# Minibinder variants against FliL

The target is the flagellar protein FliL from Gammaproteobacteria, possibly a single domain of it.

Target sequence: MLPCLSWAQDDGEEAAEEPAAAEEGEEGVPSSSAIYLPIKPAFVVNFGGPGKLRYIKAEVSVRVDSSDAANSVRHHLPYIRNNLVMLFASQTEDTVDSQAGKEALRQDALAEVRKILFEEDGLETGVVDIFFNTLIVQR

Starting binder sequence: HLSPEERRDRRRLRRAIAVFERLVELAILIDREGGGEERESLLRIMAEQIRLARDFVRATARAAQ

Here is the predicted structure of the unmutated complex.
């Protein structure tokens, strides 16, 4: 039995979680002030211990406001990805399963990306927002 | 006293140590899981984490020059 299309059931059910991504760059933010960078590939990260293993599957994008910020993100992707992996791995079932916990996770992810750009390139601004185009928590 | 550059190098080193600690944790989890889909999923995650660790080290080596 092929595994029930669990990864092929990306249509509709979880993907409908946040359609808000369609409005990024709404009005007046064409070129450098509305650059969206997907952080590929998608994240698949375990958390929890033996007997309580859970997995976060996330598609992440950042919005940057300049070519300098975009270049900094692309240049430091290994650091950015690692910090996001560590952040996802640090989650608990009590936090990641609530709406408030998912929003806190998003804010923490934004802070991690901003931290890397500041620590590596001295950019204090430039990363405007981060989006989880999908965020699925499963067993 | 550490200079700004030395503080940055220490942060990078701490990040590198954390990368290896996560690899150790993954190896322990894989060793403890029996067969089946759980172990297969952890093996795929470990392969990706090893690739990320390599890229991390390469980025750190470039920045040190």

Every structure and binding call here comes from prediction, and none from measurement.

## Helix 2 and the target's Y55 and Y79 patches

The double swap R12A+F56A is predicted to impair binding severely. In the starting design, R12 on the binder's helix 1 forms a salt bridge with target E120, and F56 on helix 2 packs against target Y79 and N82. Alanine offers neither the charge nor the broad surface, and the variant has no reliable placement on FliL. Either loss could be responsible. The starting design remains the incumbent, the best so far and the basis for the next variant.

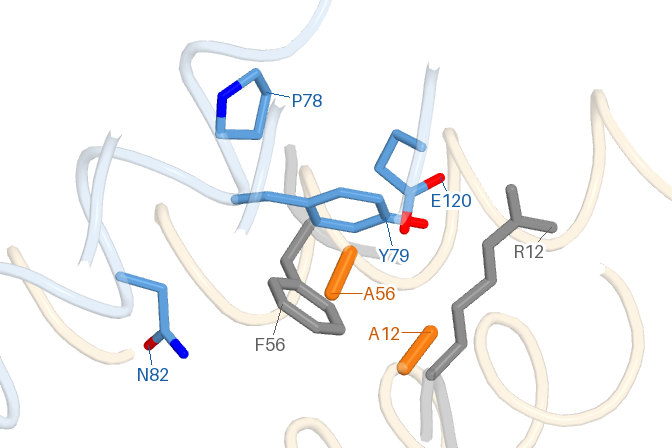
R12A+F56A laid onto the incumbent's pose near target P78, Y79, N82 and E120, with old side chains gray, new ones orange and target residues blue. The close-ups each come from a single predicted structure, whose polar contacts are dashed; only those that persist from model to model count as bonds in the text.

I45L+R62L is a much poorer predicted binder. Both positions are on helix 2, where I45 rests on the target's strand residues V44 and Y55 and R62 has no lasting contact. The variant does not dock convincingly. Leucine keeps the hydrophobic character of isoleucine but branches differently, which could matter in a close fit, although the loss of charge at 62 may also contribute.

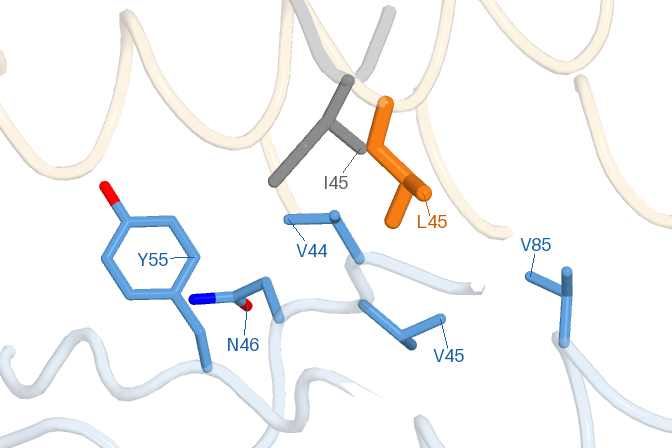
I45L beside target V44, V45, N46, Y55 and V85.

With S41R, predicted affinity falls. The binder's serine, early in helix 2, lies against target Y55. Arginine keeps that contact and adds a hydrogen bond to the backbone of target R139, so the contacts alone do not explain the decline. Confining a long, flexible side chain near another arginine may cost more than the bond returns.

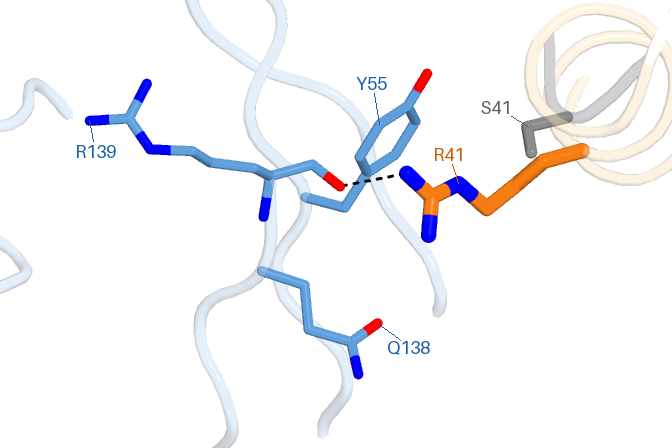
S41R with target Y55, Q138 and R139.

D55M ranks far worse. The binder's D55, on helix 2, sits against target P78, and methionine might seem a natural partner for a proline ring. Yet no dependable complex emerges. The aspartate may matter for its short reach or for its negative charge in an arginine-rich binder, but its one noted contact does not settle the question.

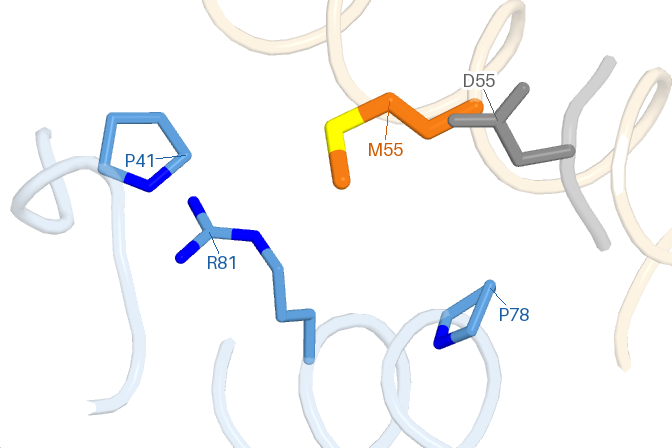
D55M near target P41, P78 and R81.

I45Y is predicted to weaken binding sharply, and the model cannot place the variant with confidence. This time position 45 changes alone. The spot that isoleucine fills against target V44 and Y55 probably cannot take a large ring with a polar tip. Together with the leucine variant, this suggests a site that is particular about shape.

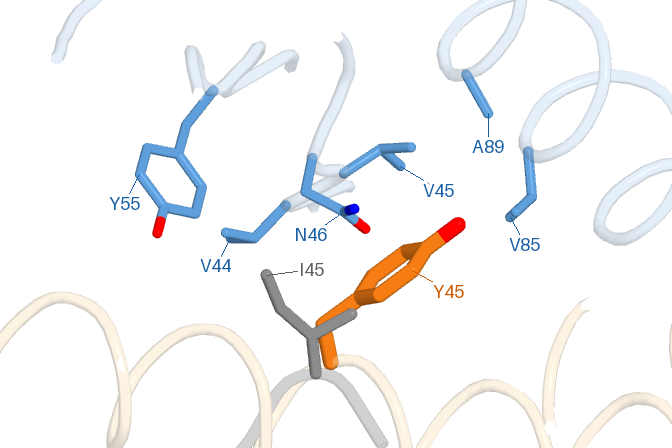
I45Y overlaid on the incumbent's pose, among target V44, V45, N46, Y55, V85 and A89.

## Both helices, from target N46 to Y79

L26Y brings a steep fall in predicted affinity. The binder's L26, on helix 1, only grazes target N46, and with tyrosine there is no trustworthy pose. A light contact need not mean spare room: the ring may crowd the target's strand or disturb the packing between the binder's own helices.

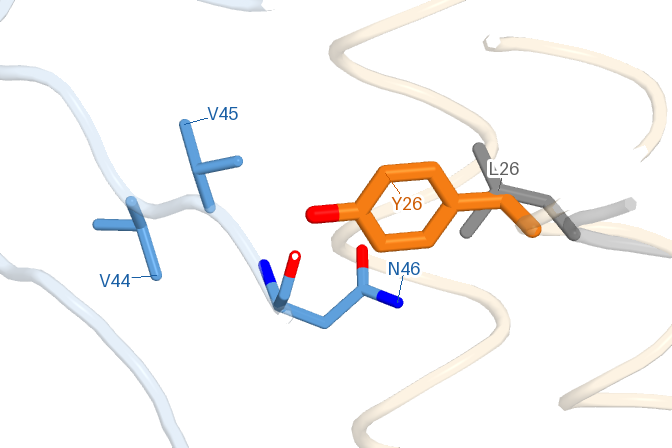
L26Y laid onto the incumbent's pose beside target V44, V45 and N46.

R12I+L42Y ranks far below the incumbent. The first swap removes the charge that pairs with target E120. The second puts a bulkier, more polar side chain on helix 2 where leucine meets target N46 and L53. No credible binding mode remains. Both variants that replace R12 have now fared badly, but each carries a second swap, so the salt bridge's importance is unproven.

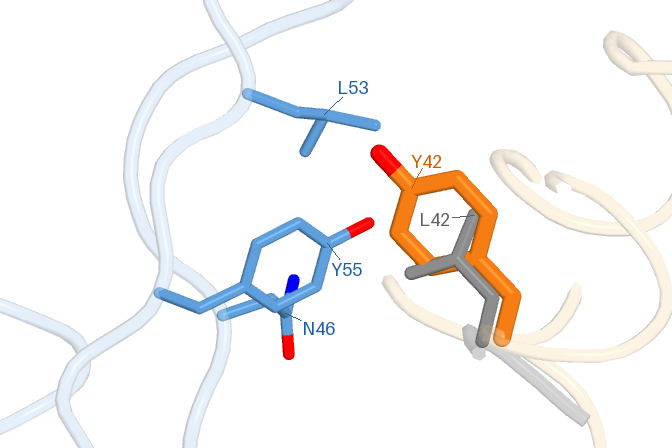
L42Y overlaid on the incumbent's pose with target N46, L53 and Y55.

F56V is predicted to improve binding. Phenylalanine at this helix 2 position contacts target Y79 and N82, whereas valine contacts P78 and Y79. Elsewhere, binder R15 gains packing against Y79. A compact hydrophobic side chain may let the binder settle more comfortably against this target helix. The aromatic ring is evidently dispensable, so the earlier R12A+F56A result could reflect alanine being too small, the loss of R12, or both. F56V becomes the incumbent, and the next variants carry it.

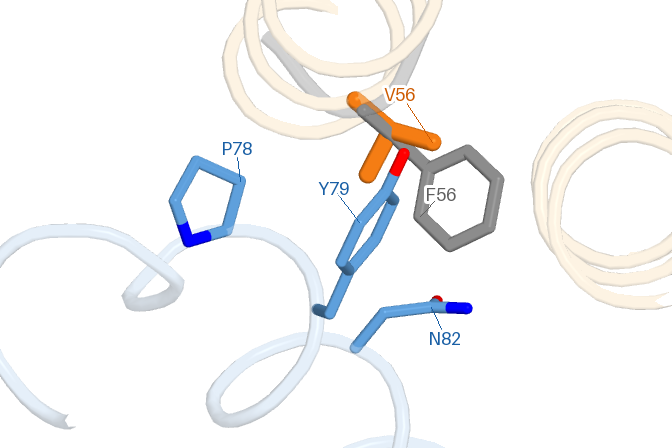
F56V against target P78, Y79 and N82.

A18R+Q49E is predicted to impair binding greatly. In the incumbent, A18 on helix 1 brushes target M86, and Q49 on helix 2 lightly touches target N82 and V85. The variant puts charges at both sites and has no well-defined pose. Burying either charge against this uncharged stretch of target helix could be costly, and arginine adds considerable bulk, but the two effects cannot be separated.

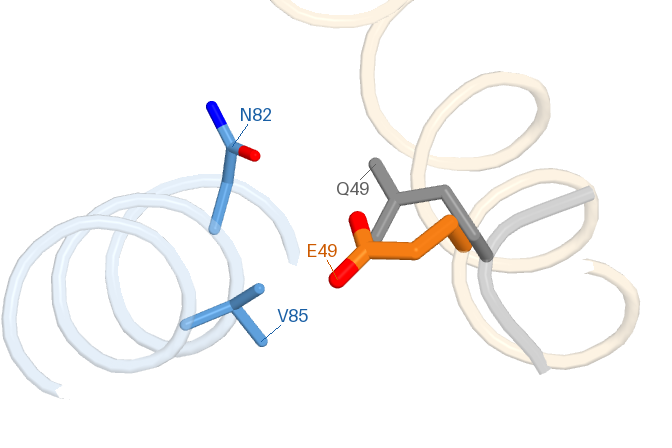
Q49E laid onto the incumbent's pose near target N82 and V85.

## The target's E119 edge and the middle of the interface

R11Y is a poorer predicted binder. R11, on helix 1, packs against target E119, forms a salt bridge with it and hydrogen bonds to its backbone. Tyrosine keeps the packing and both touches and hydrogen bonds to target K115, but it cannot pair charges. Binder R15 also loses its salt bridge to E119, and binder V19 leaves target N82. New contacts from binder R8 to target E120 and from V56 to N82 apparently do not compensate. In this pose, the acidic edge seems to suit a positive partner better.

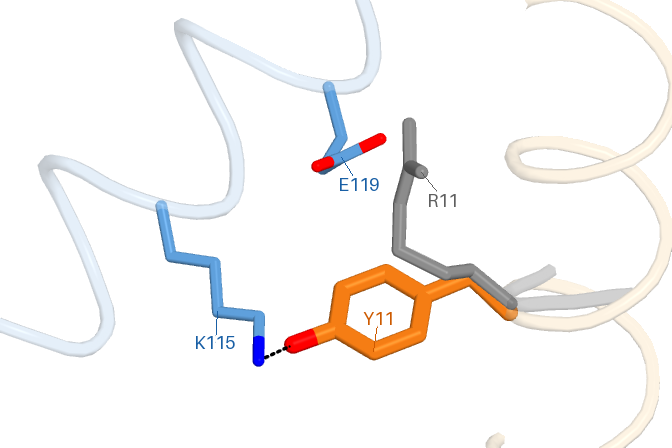
R11Y with target K115 and E119, the old binder laid onto the new pose.

L42F+D55I is predicted to weaken binding. The pose shifts, and binder position 42 trades target N46 and L53 for Y55 and K57. Isoleucine at binder position 55 makes no steady contact, whereas aspartate touched P78. On helix 1, R15 gains a hydrogen bond to target N83 and packing on M86, and V19 reaches target V85, but R11 loses its hold on E119. The rearrangement appears to be a poor trade, though neither swap can be singled out as its cause.

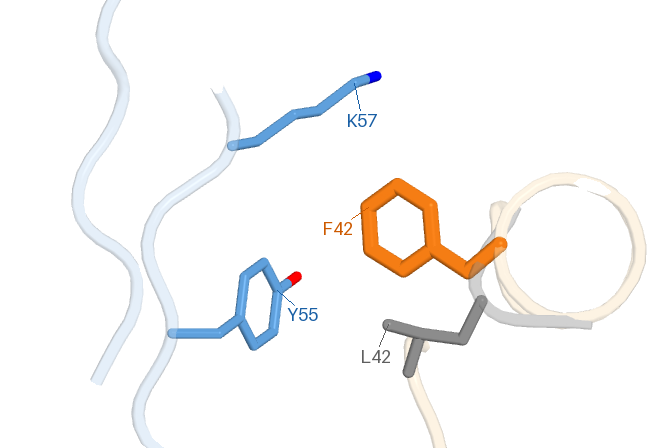
L42F beside target Y55 and K57, with the old binder overlaid on the new pose.

With R22I+D31R, predicted affinity drops heavily. R22, in the middle of helix 1, hydrogen bonds to target N46 and packs against V85, linking a strand and a helix of FliL. Isoleucine has neither the reach nor the polar end for this. Binder D31 has no regular target contact, though reversing its charge could affect the binder itself. The variant finds no convincing pose, with the loss of R22 the more obvious suspect.

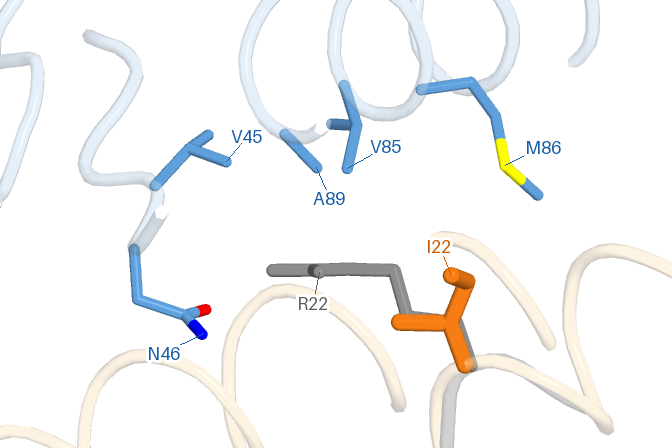
R22I laid onto the incumbent's pose among target V45, N46, V85, M86 and A89.

A59L ranks about level with the incumbent. Alanine, late in helix 2, touches target P78 and Y79, while the larger leucine touches only Y79 and the pose moves. Binder R15 gains packing on target M86, and V19 on V85 and M86, as R11 loses its contacts with E119. The added hydrophobic contact may roughly offset the lost polar interactions. The swap is not carried forward.

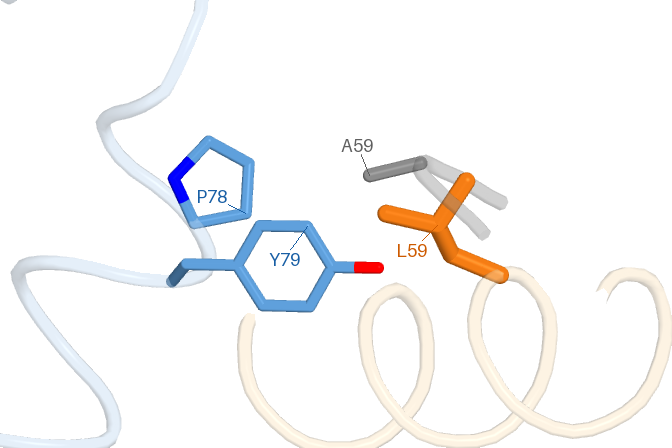
A59L with target P78 and Y79.

R22M ranks far worse, and its placement on FliL is uncertain. Methionine preserves much of arginine's length and could in principle still pack against target V85, but it lacks the charged group that donates a hydrogen bond to N46. Because this swap comes alone, it strengthens the inference that binder position 22 needs arginine's polar head as well as its hydrocarbon stem.

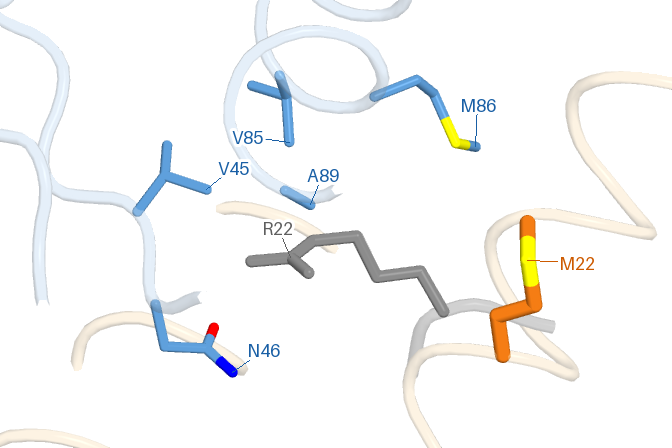
R22M overlaid on the incumbent's pose near target V45, N46, V85, M86 and A89.

R11K+E48R is a far poorer predicted binder. Lysine keeps the positive charge facing target E119, but it is shorter than arginine and offers fewer ways to hydrogen bond. The other swap reverses a charge on helix 2, where E48 just reaches target P41. The model yields no reliable complex. Since R11Y and A59L both keep a pose without R11's salt bridge, E48R may be the larger problem, but it is not tested alone.

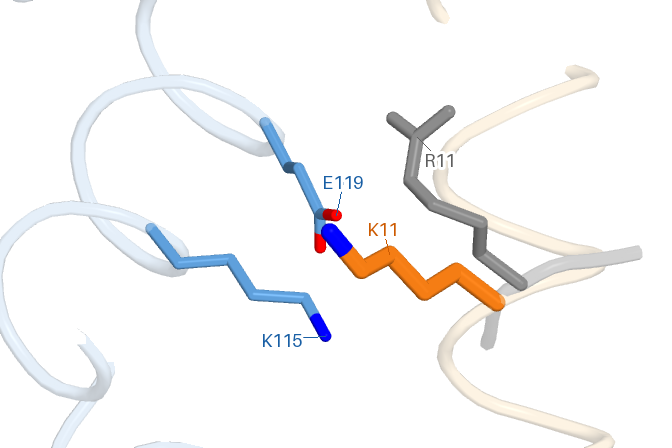
R11K laid onto the incumbent's pose beside target K115 and E119.

## Helix 1, from the acidic pair to the target's L53 loop

R15I+G34V is predicted to strengthen binding. R15, on helix 1, packs against target Y79 and forms salt bridges with E119 and E120. Isoleucine gives these up and only skims target N82, N83 and M86. In the binder's connecting loop, G34 has no steady contact, and valine lightly touches target L53.

The larger changes come with a shift in pose. Binder V19 gains packing on target V85 and M86, and R22 leaves V85 while adding a hydrogen bond to the backbone of N46. R11 loses its packing and backbone bond at E119 but keeps the salt bridge. Closer seating at the centre of the interface plausibly outweighs the losses at the acidic edge, though the credit cannot be divided between the swaps. Both join F56V in the new incumbent.

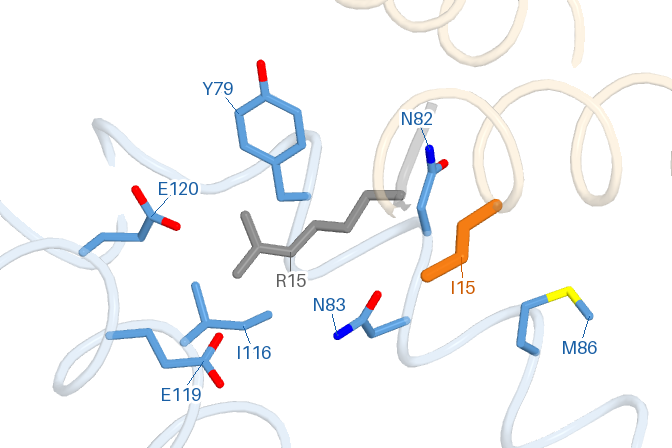
R15I among target Y79, N82, N83, M86, I116, E119 and E120.

V19M+L26Y is predicted to weaken binding substantially. On helix 1, methionine touches the same target residues as valine: N82, V85 and M86. L26 now lies along target V44, V45 and N46, whereas tyrosine contacts N46, L53 and Y55 and hydrogen bonds to the L53 backbone. Binder L29 also gains packing on L53. These gains do not translate into a better rank, perhaps because position 26 has left V44 and V45. That would fit the earlier result for L26Y alone, although the longer methionine may contribute too.

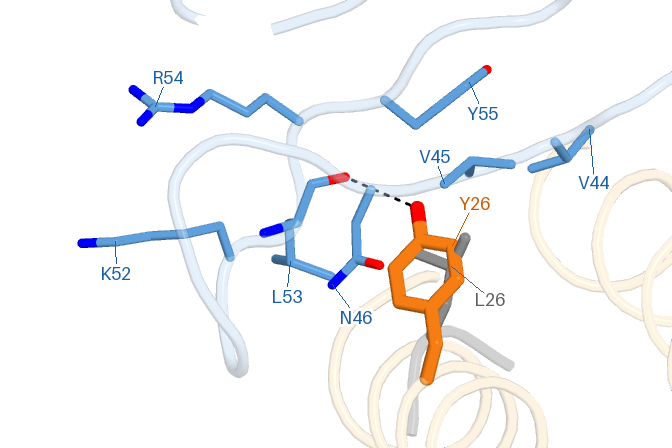
L26Y with target V44, V45, N46, K52, L53, R54 and Y55.

L29E leaves predicted affinity essentially unchanged. Leucine, late in helix 1, makes only glancing contact with the target loop at G51, K52 and L53, and glutamate is similarly loose against N46 and L53. The position is probably exposed enough to accept either a hydrophobic or a charged side chain. The incumbent stays, with its leucine.

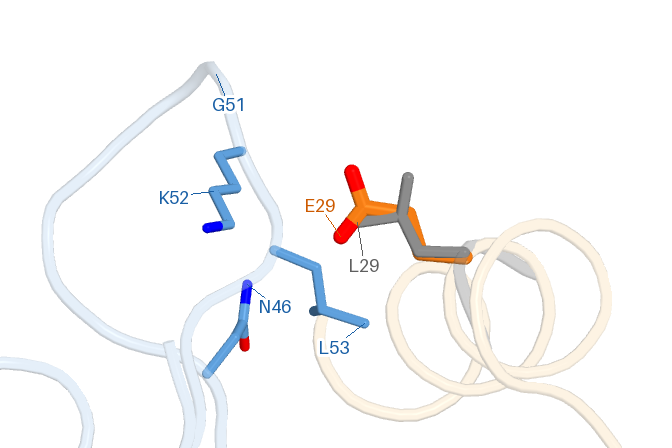
L29E near target N46, G51, K52 and L53.

## What FliL wants from a binder

The best design overall is R15I+G34V+F56V, which ranks far better than the start and has a confidently predicted interface.

Final binder sequence: HLSPEERRDRRRLRIAIAVFERLVELAILIDREVGGEERESLLRIMAEQIRLARDVVRATARAAQ

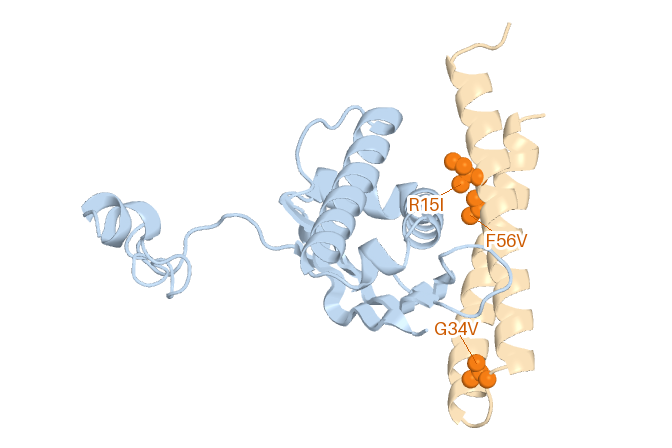
The whole final complex, with the target pale blue, the binder pale orange and the side chains that differ from the start as orange spheres.

The predictions favor a core of modestly sized aliphatic side chains. Binder L26, L42, I45 and M46 gather around target V44, with L42 also touching Y55, while V19 covers target N82, V85 and M86. At the P78 and Y79 patch, valine is preferred to phenylalanine at binder position 56, and T60 adds contact with Y79.

Among the polar positions, the predictions most clearly favor arginine at 22, which hydrogen bonds to both the side chain and backbone of target N46. In the final model, binder Q49 bonds to target R81 and the V44 backbone, and binder E38 to target Y55, though neither is tested alone. R11 and R12 pair with target E119 and E120 and are worth keeping, while the arginine at 15 can give way to isoleucine, at least alongside G34V.

The swaps to avoid, by these predictions, are tyrosine at binder positions 11, 26 or 45, a hydrophobic replacement for R22, arginine at 41 and methionine at 55. Aromatics at 42 and charge changes at 18, 48 or 49 are suspect, but appear only in paired swaps. Positions 29 and 59 tolerate the swaps tried without benefit. Extra contacts alone are a poor guide: the predictions appear to favor compact side chains that let both helices sit close to FliL.